Mutations in a minibinder designed against Cas3''

The target was the CRISPR-associated endonuclease Cas3'' of Ruthenibacterium lactatiformans, or possibly one domain of it.

Target sequence: MENKFLAHIAEDGRERTVFEHLAGAASLAAEFSRPFGGEAQGLLAGTAHDIGKYSAAFQRRLTGDSRRVDHATAGAFECMGRGQPFAAFAVAGHHGGLPDGGGRRDGPEAATFWGRINRAGRGGLEPYGAWVREVSLPGGQPPPSQSRTRERACSLPACFIPA

Starting binder sequence: QNISAIEIVILFALAYFEDGGGGNLEAFKSVVKRVKEYFEKNKDDFEDDQKESAEESFKSAEEFIKKKESQ

In silico complex, binder last:
Amino acid sequence: MENKFLAHIAEDGRERTVFEHLAGAASLAAEFSRPFGGEAQGLLAGTAHDIGKYSAAFQRRLTGDSRRVDHATAGAFECMGRGQPFAAFAVAGHHGGLPDGGGRRDGPEAATFWGRINRAGRGGLEPYGAWVREVSLPGGQPPPSQSRTRERACSLPACFIPA
Amino acid sequence: QNISAIEIVILFALAYFEDGGGGNLEAFKSVVKRVKEYFEKNKDDFEDDQKESAEESFKSAEEFIKKKESQ
């Protein structure tokens, strides 16, 4: 069964779907990032940034459930899986600012970037898998130079704090 | 009109240029200027909490610029 997934319900009741929201964000983020060579990464970050809104938990929150839902970590996790740590950091921080990087071994309860990524990798997020029905992330496979290992992706951002 | 793009670009640029991997402060300032112009042009289309969130991103960008110019 097809479900309508909403990103936002305005004060006057107007609705915006997650897909419409992501498409608009991706286009602008790519455009604004082009002058410093970040067009592809801006496109990815914008496309991925709110895919966590596909979770049933987030959809219930839009209609009155008071429980808070972390929807930003899902997109960051998917960006990391594609070897794009700068996009992942931007996505992780788009509601609360850039997180501290932390360390690769941070526990899933840590609020650091790595704590959040490790929680996502252990299945600790609200299930958001419905996103694949509507959204295709740019760069559907890792870059050719990526080893698919944490070493390259985790050593890049200046936000990483040595253990 | 998409406030999320503002946050995404500013935070992506901050992460990229703070990493030091070839950051050009003038390029960063140009991006911030373009994003601010988009924000001001479309300001009336945003909710108050969206505007506050964008302004925090701009504040972070300005603090980064001040830090770099003082070095």

All structures and binding outcomes described here were predicted by computer, and none was measured.

The first mutant, R34L, scored above the starting design and became the running best. In the binder's second helix, R34 had formed a salt bridge with target E31 and rested against F32. Leucine gave up the salt bridge and kept the F32 contact, while binder F12, A15 and V31 newly reached target G42, F160 and P35, respectively. A compact nonpolar side chain may have suited the aromatic ring better than a long charged one, and the ion pair was evidently dispensable.

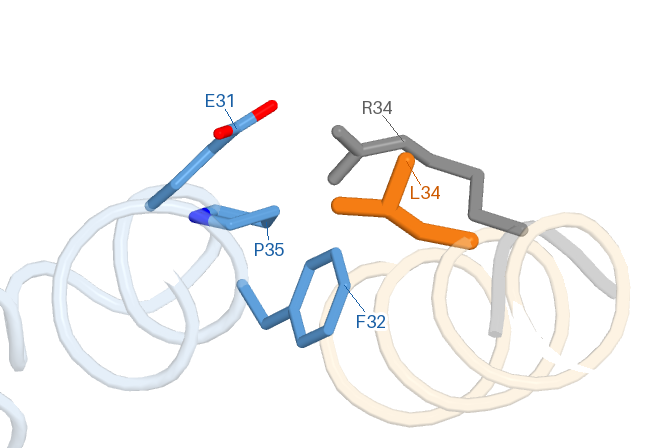
R34L near target E31, F32 and P35, with the old side chain in gray, the new one in orange and target residues in blue. The close-ups each come from a single predicted structure, whose polar contacts are dashed; only those that persist from model to model count as bonds in the text.

The double mutant N2R/Y38F was disfavored by the calculation and was dropped. In the binder's N-terminal loop, N2 had touched target A25 and L28, whereas arginine touched only L28. In the second helix, phenylalanine preserved the tyrosine's contacts with target L28 and F32. Binder Q1 gained a backbone hydrogen bond to target H21, but the recently acquired G42 and F160 contacts disappeared. Either mutation could have been responsible for the decline.

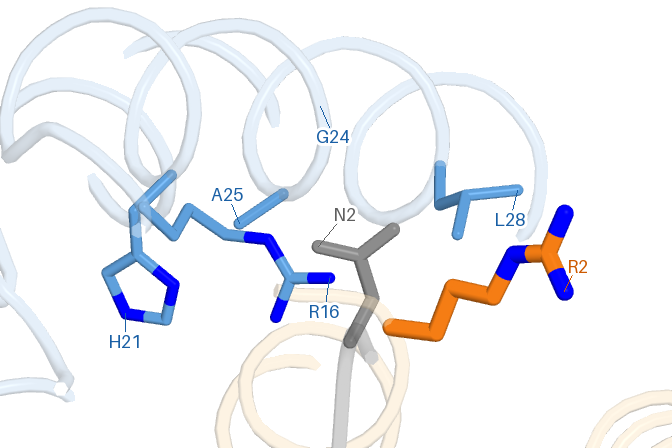
N2R beside target R16, H21, G24, A25 and L28.

A15M with D19W was predicted to be neutral, leaving R34L as the running best. Methionine in the first helix exchanged the alanine's contact with target F160 for F86, F89, A90 and L98. In the following loop, tryptophan kept the aspartate's F86 contact, lost its hydrogen bond to T149, and reached L156 and C159. Meanwhile, binder I8 lost target H94, and binder F12 lost S33 and G38. The added nonpolar bulk may have gained at one spot what it cost at another.

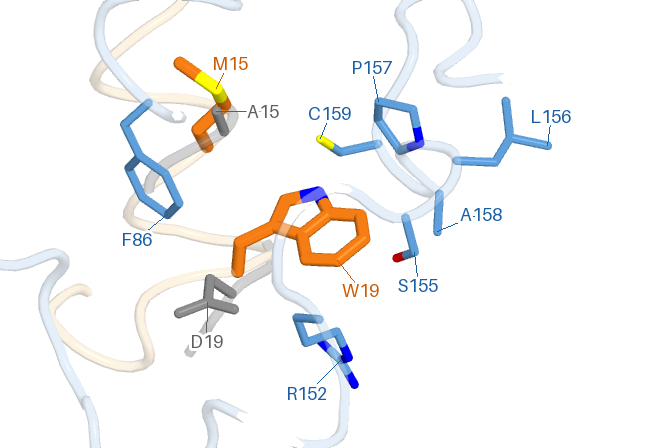
D19W and A15M with target F86, R152 and the stretch from S155 to C159.

N2Y came out behind the running best in the prediction. The tyrosine covered more of the target than asparagine had, adding R16, H21 and G24 to A25 and L28, and the backbone of binder Q1 formed a hydrogen bond with R16. Along the first helix, however, binder I8, F12 and Y16 lost their respective contacts with target H94, G42 and F86. Accommodating the ring may have shifted that helix slightly.

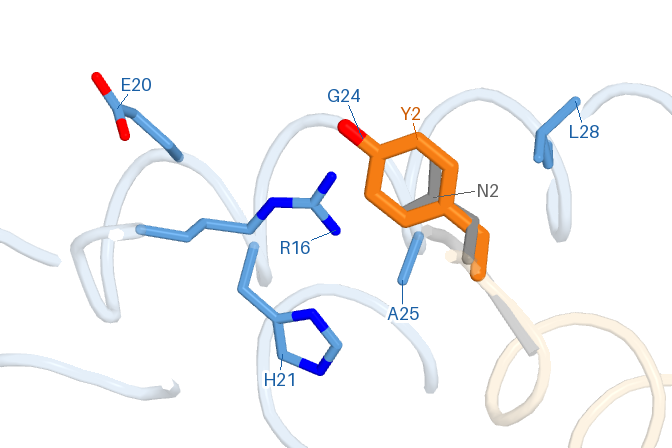
N2Y among target R16, E20, H21, G24, A25 and L28.

N2Y combined with A27S and V31S was superior by the score, and all three mutations were carried forward. The tyrosine touched the same target residues as in the single mutant. In the second helix, A27 had only grazed target P35, whereas S27 lay against F36. V31 had touched both P35 and F36; S31 kept F36 and formed a hydrogen bond to the backbone of target F32. Binder F12 lost S33 and G42, and A15 lost F160. Since N2Y alone had been disfavored, the gain depended on one or both serines, possibly in concert with the tyrosine. A small hydroxyl group able to reach the target's main chain offered a plausible explanation.

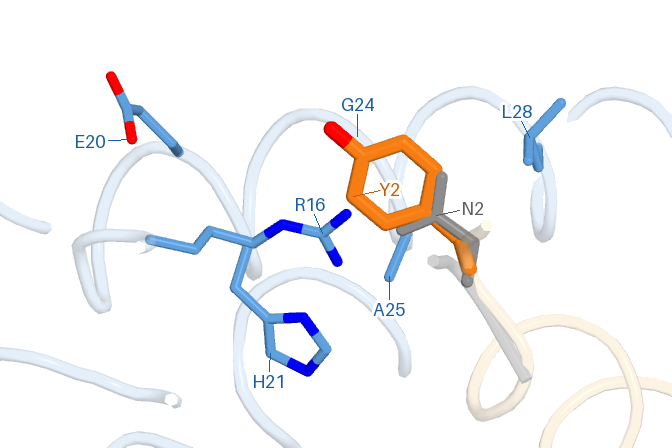
N2Y in the triple mutant, with target R16, E20, H21, G24, A25 and L28.

S4E, near the start of the first helix, scored level with the running best and was not kept. The serine had touched target H49 and formed a hydrogen bond with it. Glutamate kept the contact, lost the bond and placed its negative charge near target D50, while binder A5 gained a contact with A29. Neither the missing bond nor the like charge produced a net penalty.

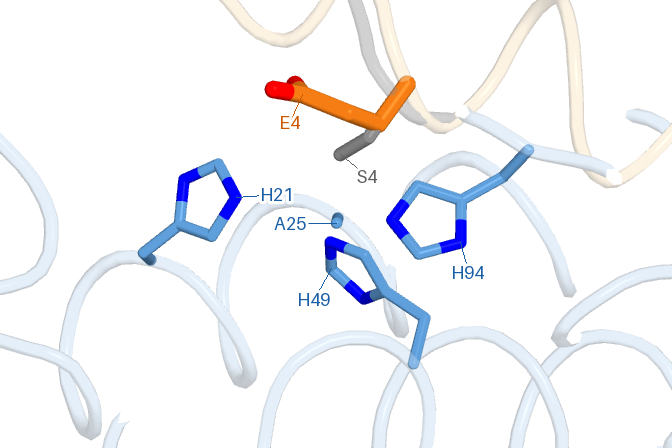
S4E with target H21, A25, H49 and H94.

S4D was also predicted to be neutral, so serine stayed. The shorter acid retained the hydrogen bond to target H49 and added one to H21, but it too sat near D50. Repulsion may have offset the extra bond, although the similar results for all three side chains more simply suggested a tolerant position.

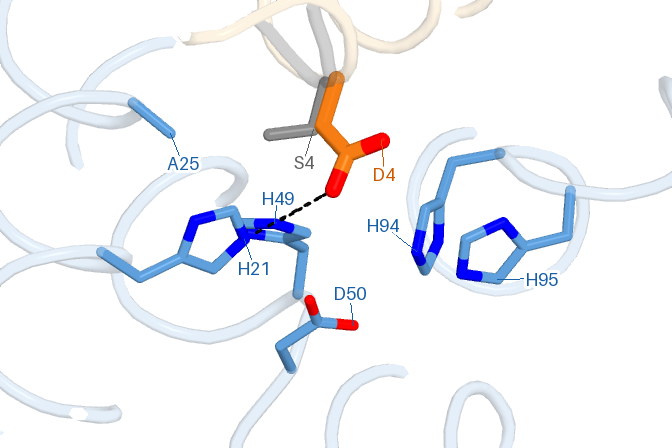
S4D with target H21, A25, H49, D50, H94 and H95.

V9M was neither favored nor disfavored by the calculation and was set aside. In the first helix, valine had touched target A29 and F32, whereas the longer methionine left A29 and extended across F32, S33 and F36. Binder A5 picked up A29 and F32, but binder F12 lost G38 and Q1 lost its bond to R16. The contacts were redistributed without apparent benefit.

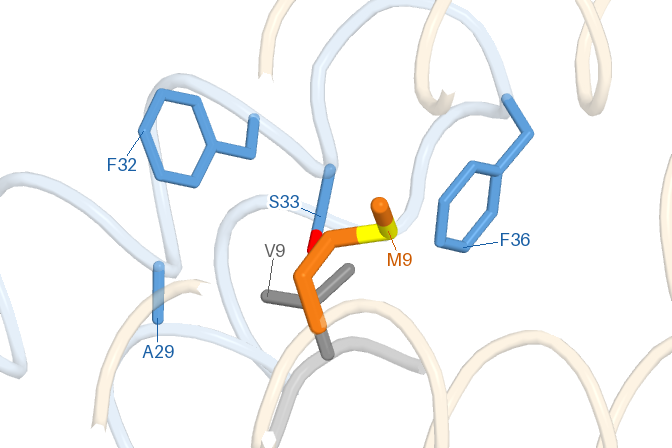
V9M against target A29, F32, S33 and F36.

Q1Y, at the binder's N-terminus, scored below the running best. Both glutamine and tyrosine bonded to target R16 through the backbone, an interaction that needs no particular side chain. The ring found no partner of its own, and the only other change was a new contact between binder L11 and target G97. The contacts did not explain the decline.

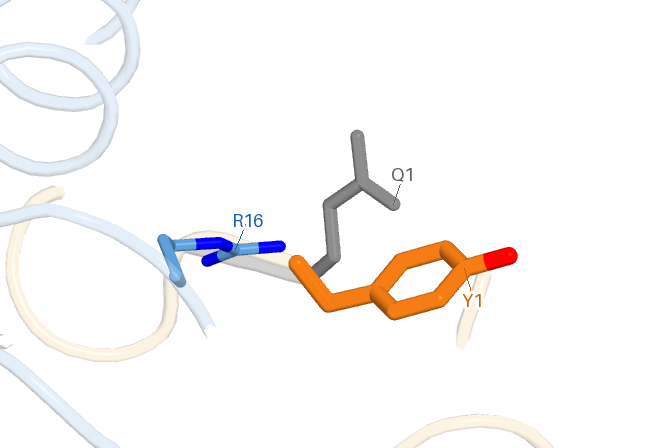
Q1Y next to target R16.

L34M made no real difference to the prediction, and leucine was retained. L34 by then touched target F32 and P35, and methionine kept both while also reaching E31. Either nonpolar side chain appeared adequate for lying against the phenylalanine and proline rings.

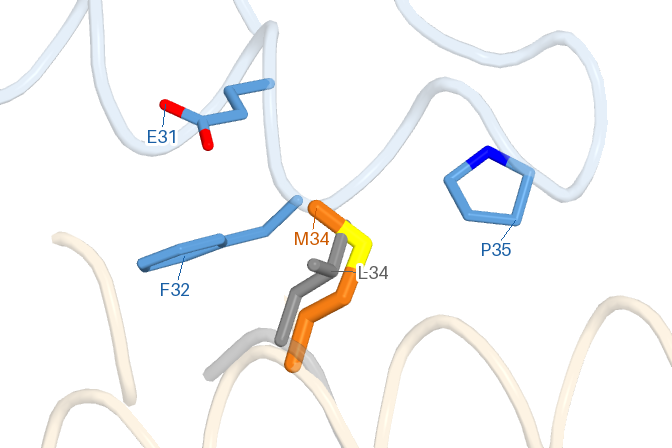
L34M with target E31, F32 and P35.

V9S with Y16V was predicted to be beneficial, and this mutant became the running best. Both mutations put smaller side chains on the first helix. S9 kept the valine's contact with target F32 but lost A29, and V16 touched F36 and F86 just as the tyrosine had. Between them, binder L11 gained target H94 and binder F12 recovered S33 and G42. Reduced bulk may have let the middle of the helix settle more closely, though the two mutations were not tested separately.

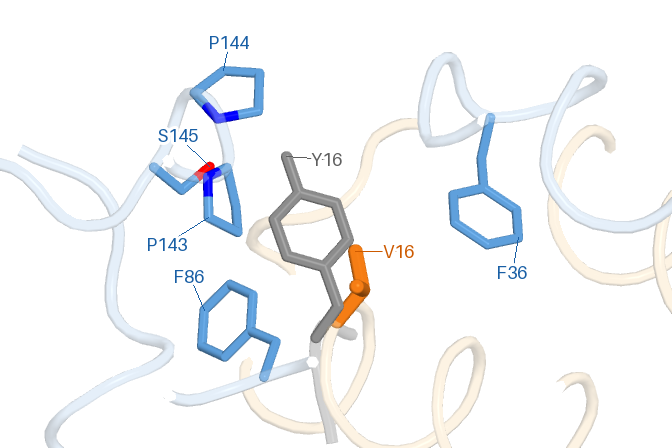
Y16V with target F36, F86, P143, P144 and S145.

L11I with S53T came out even with the running best and was not adopted. In the first helix, leucine had met target A90, G93, H94 and L98. Isoleucine, which branches closer to the backbone, kept A90 and G93 and exchanged the others for G97, while binder I8 lost V91 and F12 lost A87. Position 53, in the third helix, made no persistent contact with the target as either serine or threonine. This pair of conservative changes was tolerated.

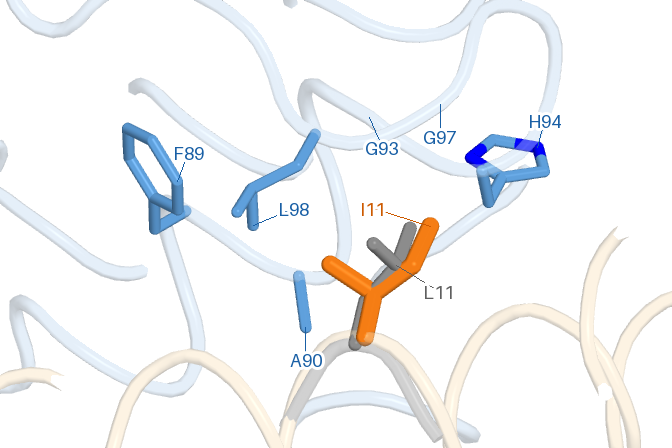
L11I with target F89, A90, G93, H94, G97 and L98.

The triple mutant L11M/F12D/A13N, with adjacent changes in the first helix, scored far below the running best. Binder F12 had filled a site lined by target S33, F36, G38, Q41, G42, F86 and A87, whereas aspartate touched only Q41 and A90. M11 kept A90 and L98 but traded G93 and H94 for G97, and N13 retained the alanine's contact with F36. Binder S31 also lost target P35 and F36. A short charged group in a largely nonpolar site was the likeliest cause, since it would fill the space poorly and be costly to strip of water, but the other mutations may have contributed.

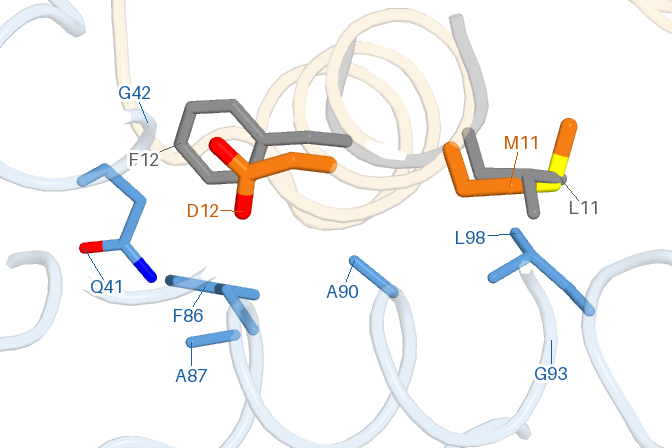
F12D and L11M with target Q41, G42, F86, A87, A90, G93 and L98.

E7F was strongly disfavored by the calculation. The glutamate, in the first helix, had made only marginal contact with target H94. The mutant yielded no reliable bound arrangement, so no contacts could be assigned to the phenylalanine and the cause remained uncertain. Even a residue with little direct contact was not necessarily free to change.

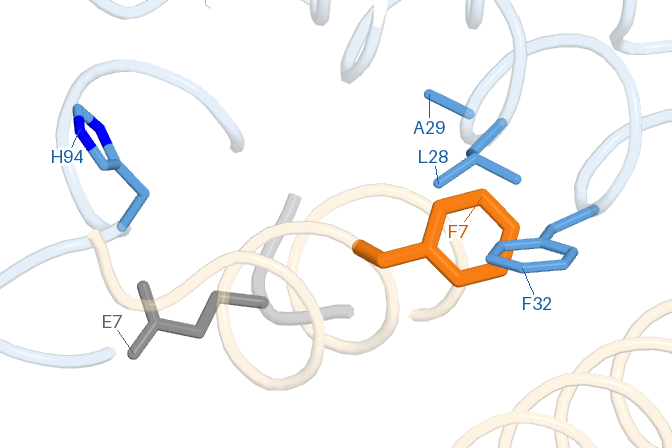
E7F laid onto the earlier design's pose, with target L28, A29, F32 and H94.

F12M was inferior by the score, and phenylalanine stayed. Methionine kept target F36, Q41, G42 and F86 and added A90, but lost S33, G38 and A87. Binder I8 also lost V91, and F17 lost F36. Because this mutation stood alone, it suggested that nonpolar character was not enough here. A broad, rigid ring probably fitted the space among the target's glycines and phenylalanines better than a flexible chain.

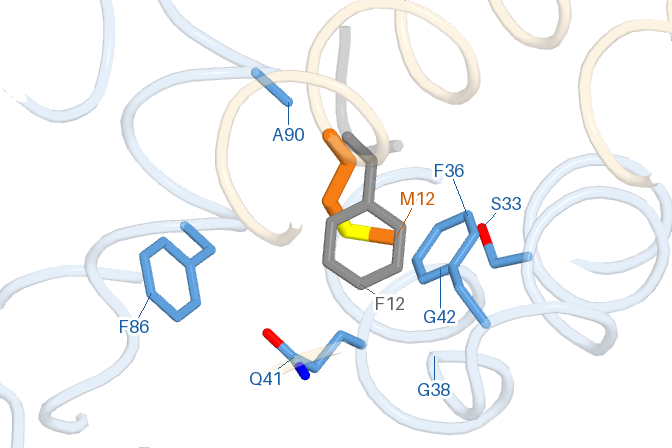
F12M with target S33, F36, G38, Q41, G42, F86 and A90.

L14I with D19G was predicted to be neutral and was not retained. In the first helix, isoleucine made fuller contact with target L98, which leucine had just brushed. In the loop, D19 had touched target P157, whereas glycine only skirted F86, L156 and F160. Binder F17 lost target F36. These small changes at the rim of the interface may have cancelled out or simply mattered little.

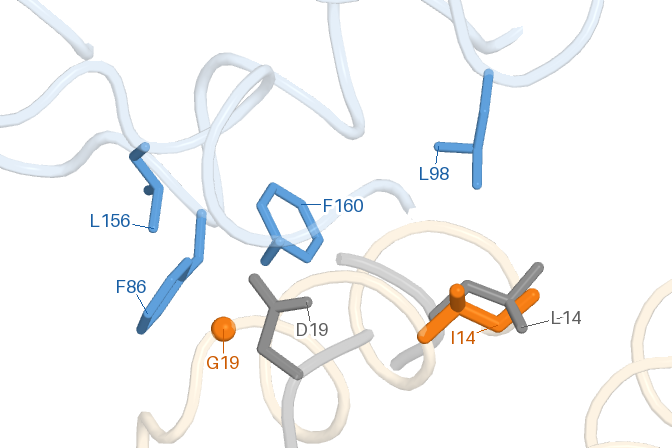
D19G and L14I, with the old binder laid onto the new pose, near target F86, L98, L156 and F160.

The best design overall carried N2Y, V9S, Y16V, A27S, V31S and R34L. It came out far ahead of the starting design in the prediction, and its interface was modelled with confidence.

Final binder sequence: QYISAIEISILFALAVFEDGGGGNLESFKSSVKLVKEYFEKNKDDFEDDQKESAEESFKSAEEFIKKKESQ

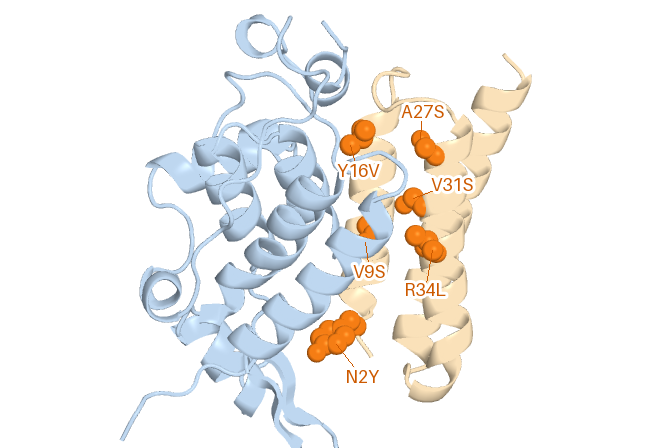
The whole final complex, with the target in pale blue, the binder in pale orange and the side chains that differ from the start as orange spheres.

For this target, the predictions favored a largely nonpolar interface centered on the binder's first helix. Position 12 was best served by phenylalanine, set between target F36 and F86. Aliphatic side chains accompanied it, with I8 against target A45, H49, V91 and H94, and L11 against A90, G93, H94 and L98. Smaller residues at binder positions 9 and 16 were favored as a pair. In the second helix, the calculation preferred leucine to arginine at position 34, beside target F32, and tolerated methionine, while V35 and Y38 also covered F32. Serines at 27 and 31, near target F36, were favored together with Y2, which was disfavored alone. Position 4 accepted serine or an acid beside target H49.

The predictions argued against an aromatic residue at binder position 1 or 7, against replacing F12 with a flexible chain and, less directly, against putting a charge there. Extra bulk at positions 9, 15 and 19 brought no predicted gain. What the calculation favored was a well-seated aromatic ring with modestly sized neighbors along the target's F32, F36 and F86 surface.